Researcher: The target is a cytosolic protein from Borrelia, possibly just one domain of it: MKILKVVNYIFSLYEANINRMEQNEAIKLLSELEEIIRINIEIIKNSEEYYNQDENAKYISQLRNKRNKIMNSYIKILKEA

The starting binder is a nanobody: QVQLVESGGGLVQAGGSLRLSCAVSGRTYSINVYGWFRQAPGKEREFVAGITGDGSSTYVADSAKGRFTISRDNAKNSVYLQMDSLKPEDTALYYCAADEDNFIAFIDDPDDYDYWGQGTQVTVSS

Modelled complex:
């Protein structure tokens, strides 16, 4: 699963930077991971219930883009830290 | 449900330029990553450049930095690879790839792309 692969990658970057990261940055990252999990649960629920409608596919695409934008932003910050 | 068709390849002298195009059709709103890959004879498929579906971020392989630029035209459903200062080692079959659920961190992994074009040949003579 791609999402688990990305989450593991984020945790490895976080681990590498924990001693240099300010506490408030770490707390914010954890709260954003919570949001990512919530969005991914919604994606899974809609993927299982609505296979044949264009509106459902569009909604899933929007959720993926929102989730991926958050994740990509944090990966960039962690790599630049 | 997504089809990719590359064009713009050809024969060019070293130091020259080419612009590759990738026409994307089907459920294009669902694509969140595009990539260009290449494969030279006897070599593995290698990442060249990638772009997010919304165009917000681009990535270029070290071998192509400063020479190649990836871009996207959302209105035309097209992805472009501008290749400048071409070298004989750039000779390869160039593929456009796309995926509906890939991430920037893995933009260079061909195993994470579900949709592929047929490829367009680029030959750079010395």
């Amino acid at each position: 699963m791609k999402i688990l692969k990305v989450v593991n990658y984020i945790f490895s970057l976080y681990e590498a930077n924990i001693n240099r990261m300010e506490q408030n940055e770490a707390i914010k990252l954890l709260s954003e991971l919570e949001e990512i999990i919530r969005i991914n649960i919604e994606i899974i629920k809609n993927s299982e219930e609505y296979y044949n409608q264009d509106e459902n596919a569009k909604y899933i695409s929007q959720l993926r883009n929102k989730r991926n934008k958050i994740m990509n932003s944090y990966i960039k910050i962690l790599k630049e830290a | 449900q997504v089809q990719l068709v590359e064009s713009g390849g050809g024969l060019v002298q070293a130091g020259g330029s080419l612009r590759l195009s990738c026409a994307v059709s089907g459920r294009t709103y669902s694509i969140n990553v595009y990539g260009w890959f290449r494969q030279a004879p006897g070599k593995e498929r290698e990442f060249v450049a990638g772009i997010t579906g919304d165009g917000s971020s681009t990535y270029v392989a070290d071998s192509a930095k400063g020479r190649f630029t990836i871009s996207r035209d959302n209105a035309k459903n097209s992805v472009y690879l501008q290749m400048d200062s071409l070298k004989p080692e750039d000779t390869a079959l160039y593929y456009c790839a796309a995926d509906e659920d890939n991430f920037i961190a893995f933009i260079d992994d061909p195993d994470d792309y579900d949709y592929w074009g047929q490829g367009t040949q680029v030959t750079v003579s010395s």

How does it sit on the target?

Modeller: It has no reliable predicted placement. All structures and binding effects here are computed, and none is measured. Numbering runs sequentially along each chain, without an antibody scheme.

Researcher: How's binding affected by S30R/N102L in the nanobody?

Modeller: It isn't, really, in the prediction. These replacements sit in the CDR1 and CDR3 loops respectively, and the binder remains unplaced. The start stays as our working design.

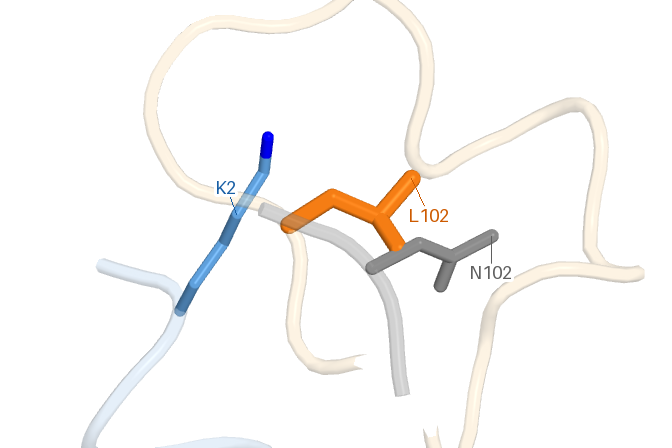
N102L with target Lys2, showing the old side chain in gray, the new in orange and the target residue in blue. Throughout, dashed lines are the polar contacts of just the one model drawn; the discussion ignores those that don't recur across predictions.

Researcher: Tell me if D99S compromises binding.

Modeller: No, predicted binding is about the same. With or without this CDR3 charge there is no dependable pose to interpret, and the replacement is dropped.

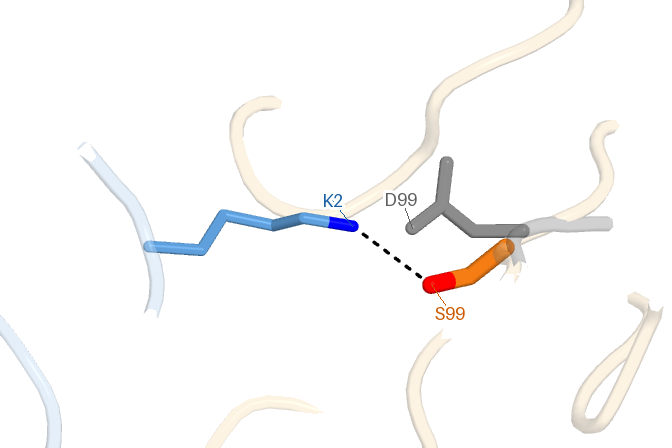
D99S with target Lys2.

Researcher: Does D99L/D101V hurt binding?

Modeller: Yes, it is predicted to hurt. Two CDR3 acids become hydrophobic, but without a settled pose, contacts cannot explain the decline. We keep the start.

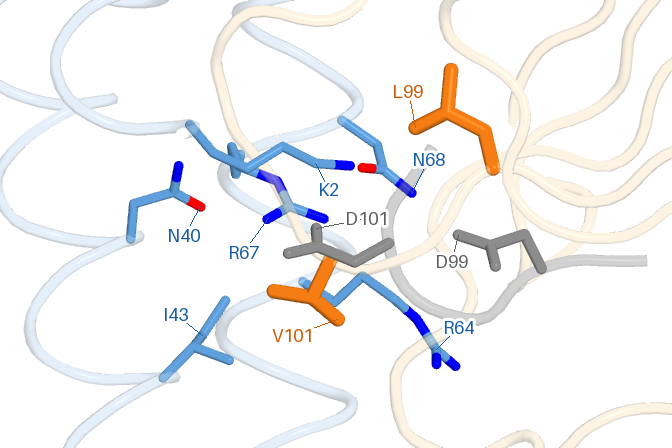
D99L/D101V with target residues including Lys2, Arg64, Arg67 and Asn68.

Researcher: How's binding affected by S30I?

Modeller: Positively, the prediction says. The binder now takes a definite pose, with Ile30 against target Ala57. A branched hydrocarbon plausibly covers that small nonpolar side chain better than serine can. This becomes the working design.

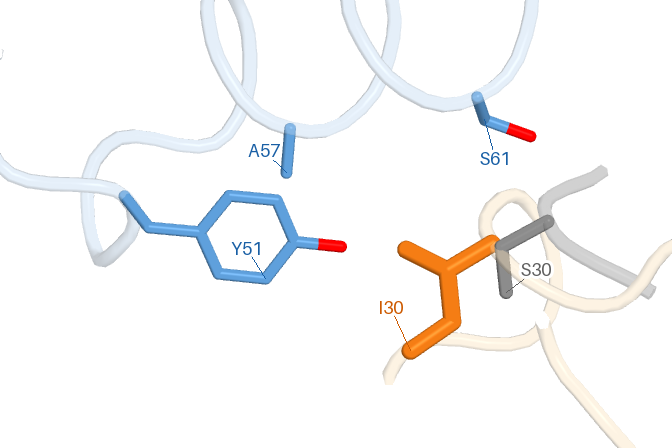
S30I with target Tyr51, Ala57 and Ser61.

Researcher: Tell me if I30S/D108S compromises binding.

Modeller: Yes, predicted binding is severely compromised. The pose dissolves, along with Ile30's contact with target Ala57. Asp108 in CDR3 had no consistent target partner, so the reversion at 30 is the likelier cause, though it isn't isolated here. Neither replacement stays.

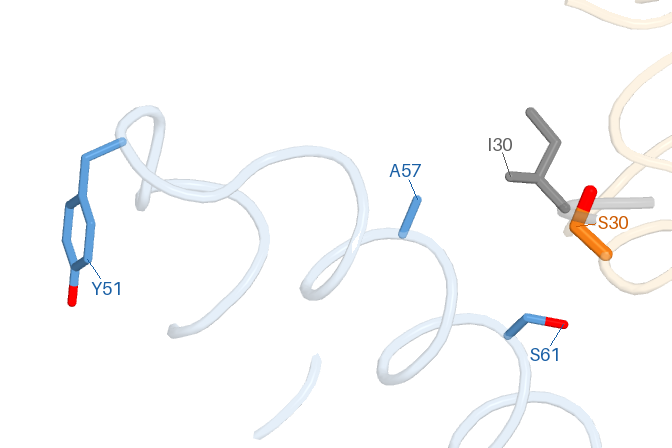
I30S with target Tyr51, Ala57 and Ser61.

Researcher: Does R27Q/Y29L/I30D hurt binding?

Modeller: Yes, modelled binding suffers, and the placement becomes uncertain. In CDR1, Arg27 formed a salt bridge with target Asp54, while Tyr29 hydrogen-bonded to it and lay against target Ala57 and Lys58. Removing both partners of that acid and making Ile30 acidic probably suits this patch poorly. The working design stands.

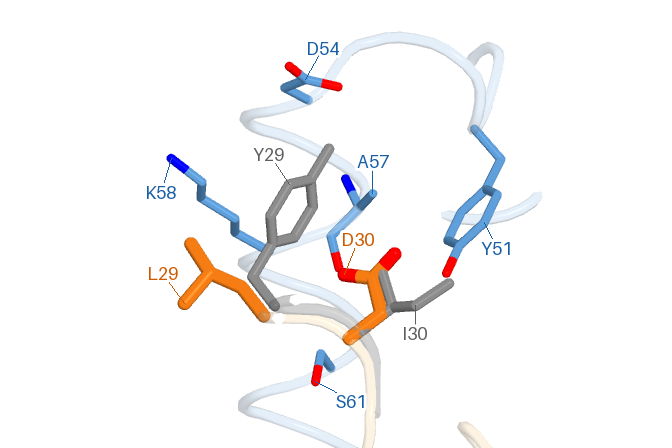
Y29L/I30D laid onto the earlier design's pose, with target Tyr51, Asp54, Ala57, Lys58 and Ser61.

Researcher: How's binding affected by D112I?

Modeller: Hardly at all, as computed. This CDR3 position keeps its backbone hydrogen bond to target Lys2, which needs no particular side chain. Its salt bridge to target Lys5 goes, but binder Asp111 forms one instead, perhaps compensating. The working design is unchanged.

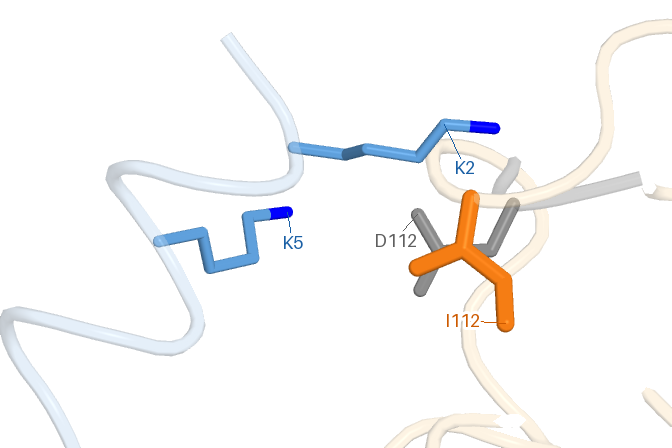
D112I with target Lys2 and Lys5.

Researcher: Tell me if D99S/A105D/D112I compromises binding.

Modeller: It doesn't; it strengthens predicted binding, and all three CDR3 replacements enter the working design. Ala105 simply rested against target Tyr9, whereas Asp105 also hydrogen-bonds to it and pairs with the positive charge of target Lys79. Ser99 holds target Lys2 by a hydrogen bond in place of a salt bridge, and Ile112 again gives up target Lys5. Asp105 is a tempting explanation, but no design tests it alone.

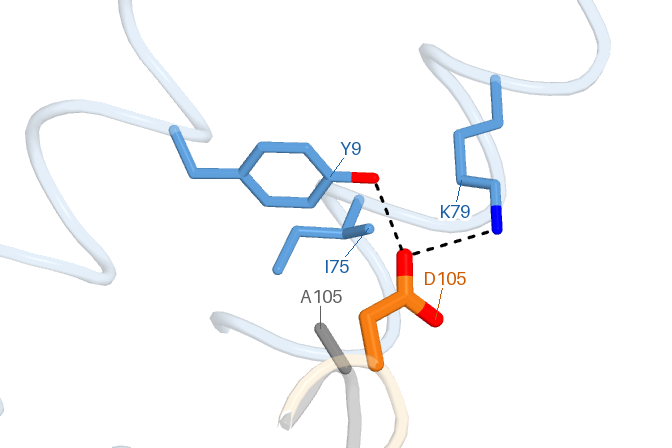
A105D with target Tyr9, Ile75 and Lys79.

Researcher: Does N32L/F103L/D114Y hurt binding?

Modeller: Yes, badly, in the prediction. Leu32 in CDR1 touches target Asn65 but loses the hydrogen bond to it. In CDR3, Phe103 nestled against target Ile3, Val6, Asn68 and Met71, and the smaller leucine misses Ile3. Tyr114 gains a hydrogen bond to target Arg64, but binder positions 114 and 101 both lose salt bridges to target Lys2. Any of these losses could matter, and the set is discarded.

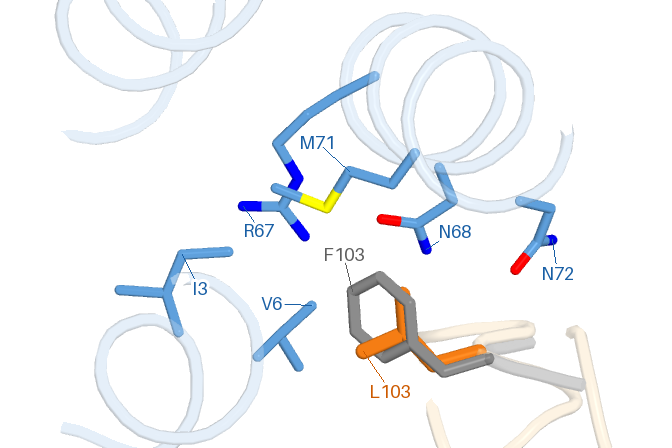
F103L with target Ile3, Val6, Arg67, Asn68, Met71 and Asn72.

Researcher: How's binding affected by R27W/D101L?

Modeller: Very negatively, as modelled, with no trustworthy pose left. Arg27 paired with target Asp54, and Asp101 with target Lys2, Arg64 and Arg67. Hydrophobic side chains cannot balance those charges, which may explain the drop. We keep both original residues.

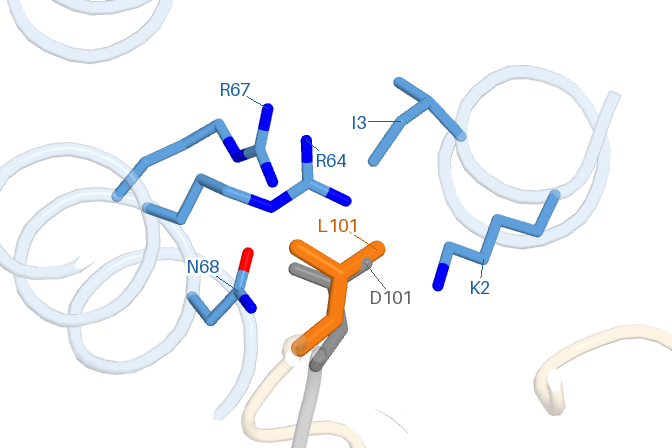
D101L laid onto the earlier design's pose, with target Lys2, Ile3, Arg64, Arg67 and Asn68.

Researcher: Tell me if S99V/I104R compromises binding.

Modeller: Yes, binding is expected to weaken. Valine lacks the hydroxyl that linked Ser99 to target Lys2. Arg104, also in CDR3, retains the backbone hydrogen bond to target Asn72 but loses isoleucine's packing there. Its charge may also be unwelcome on this basic surface. Neither is kept.

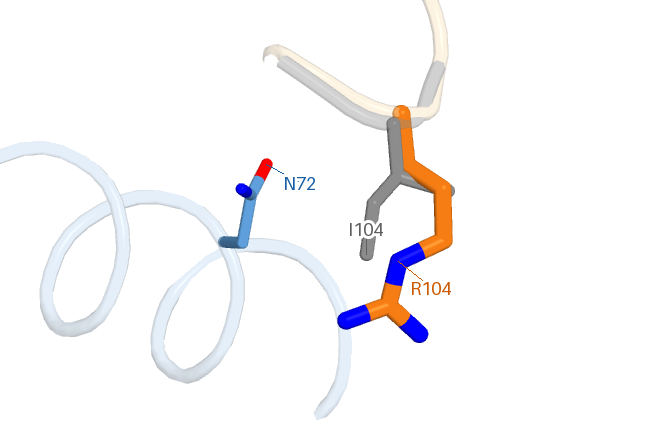
I104R with target Asn72.

Researcher: Does N102L/I104P hurt binding?

Modeller: No, it is predicted to help, and both join the working design. Position 102 keeps its backbone hydrogen bond to target Asn72, while Pro104 loses isoleucine's and only grazes that residue. The contacts don't explain the gain. Proline might steady the loop, but its share is unknown.

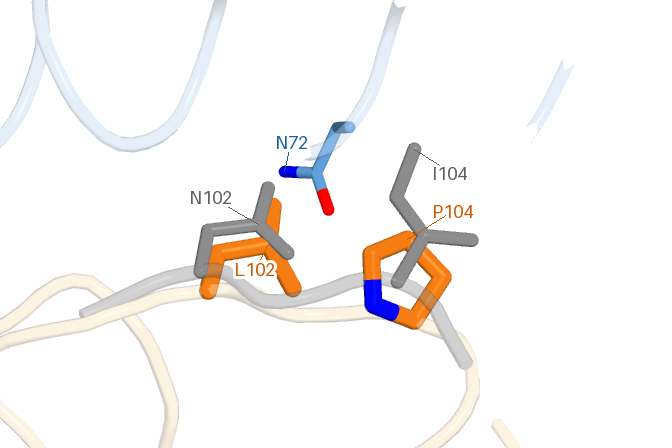
N102L/I104P with target Asn72.

Researcher: How's binding affected by R27M/D114R?

Modeller: Negatively, by a wide predicted margin. Met27 gives up arginine's salt bridge to target Asp54 and its hydrogen bond to the backbone of target Asn52. Reversing the charge at 114 removes a salt bridge to target Lys2 and puts a positive group near target Arg64, where repulsion is likely. The working design stays.

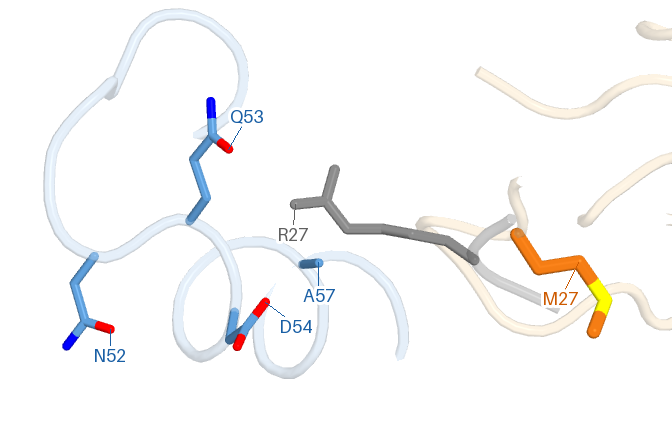
R27M with target Asn52, Gln53, Asp54 and Ala57.

Researcher: Tell me if F106V compromises binding.

Modeller: Yes, computed binding is compromised. The ring of Phe106 in CDR3 spanned target Lys5, Val6 and Tyr9, while valine merely brushes Val6. It seems too short to cover this stretch of helix, so phenylalanine remains.

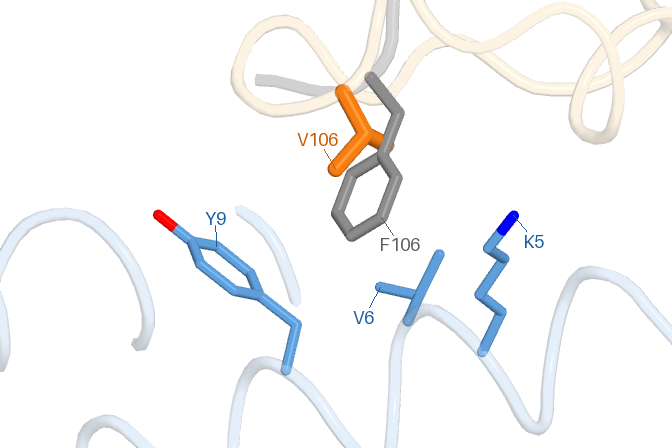
F106V with target Lys5, Val6 and Tyr9.

Researcher: Does I30K/L102G hurt binding?

Modeller: Yes, predicted binding falls sharply, and no clear pose survives. In the working design, Ile30 leans on target Ser61 and Leu102's backbone bonds to target Asn72. Lysine adds charge at a packing site and glycine may loosen CDR3, though their effects can't be separated. Both are dropped.

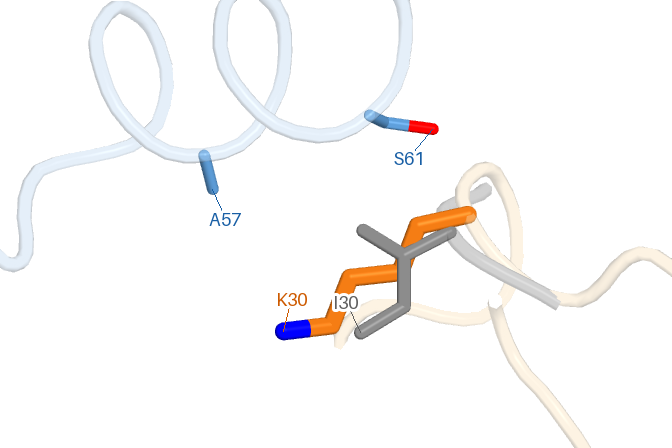
I30K laid onto the earlier design's pose, with target Ala57 and Ser61.

Researcher: How's binding affected by N32H/L102H?

Modeller: It isn't much, by the prediction. His32 loses the hydrogen bond to target Asn65 and only skims it and target Ser61, suggesting that bond is dispensable. His102 preserves the backbone bond to target Asn72. The working design carries on without them.

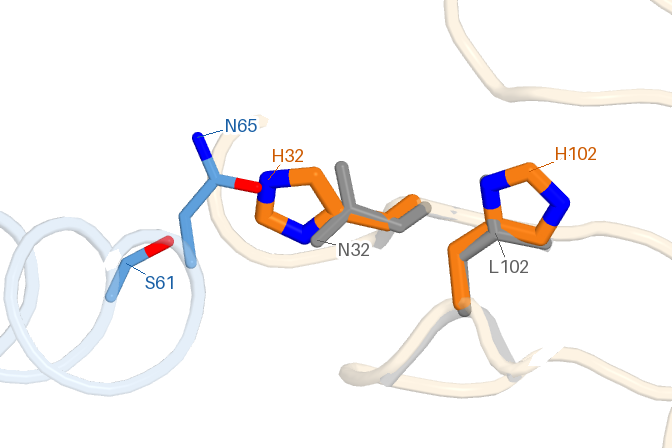
N32H/L102H with target Ser61 and Asn65.

Researcher: Tell me if I30S/L102N/D105G compromises binding.

Modeller: Yes, heavily, as modelled. Ser30 loses contact with target Ser61, and Gly105 has no side chain to reach target Tyr9 or Lys79. Asn102 keeps the backbone bond to target Asn72. Binder Arg27 and Tyr29 also lose their bonds to target Asp54, suggesting a wider disturbance of CDR1. None is adopted.

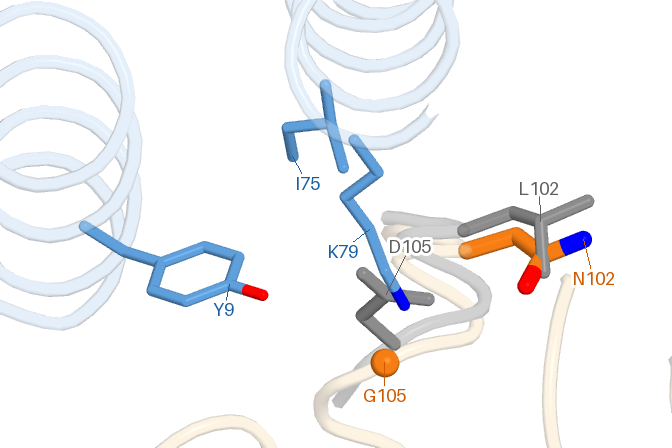
L102N/D105G with target Tyr9, Ile75 and Lys79.

Researcher: Which design comes out best overall?

Modeller: The one carrying S30I/D99S/N102L/I104P/A105D/D112I: QVQLVESGGGLVQAGGSLRLSCAVSGRTYIINVYGWFRQAPGKEREFVAGITGDGSSTYVADSAKGRFTISRDNAKNSVYLQMDSLKPEDTALYYCAASEDLFPDFIDDPDIYDYWGQGTQVTVSS

It is predicted to bind far better than the start, with moderate confidence in its interface.

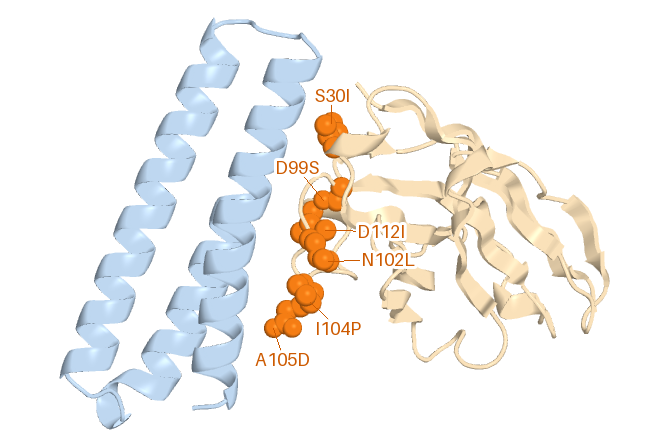
The whole final complex, with the target pale blue, the binder pale orange and side chains that differ from the start as orange spheres.

Researcher: What does this target want from a binder?

Modeller: The predictions favor an acidic CDR3 against the target's basic helices. Binder Asp101 meets target Lys2, Arg64 and Arg67, supported by binder Ser99, Glu100 and Asp114. Binder Asp109 and Asp111 pair with target Lys5, and binder Asp105 with target Tyr9 and Lys79. Among those charges, the predictions favor large aromatic side chains at binder 103 and 106, covering the patch around target Val6.

In CDR1 they favor Arg27 and Tyr29 facing target Asp54, with hydrophobic isoleucine at 30. Binder positions 102 and 112 bond through the backbone and appear more tolerant, and Leu102 with Pro104 is favored as a pair.

They disfavor shrinking Phe106 to valine. On the less direct evidence of combined replacements, they also disfavor removing Arg27's charge, making 30 polar or charged, making 99 or 101 hydrophobic, and adding arginine or glycine to the contacting parts of CDR3.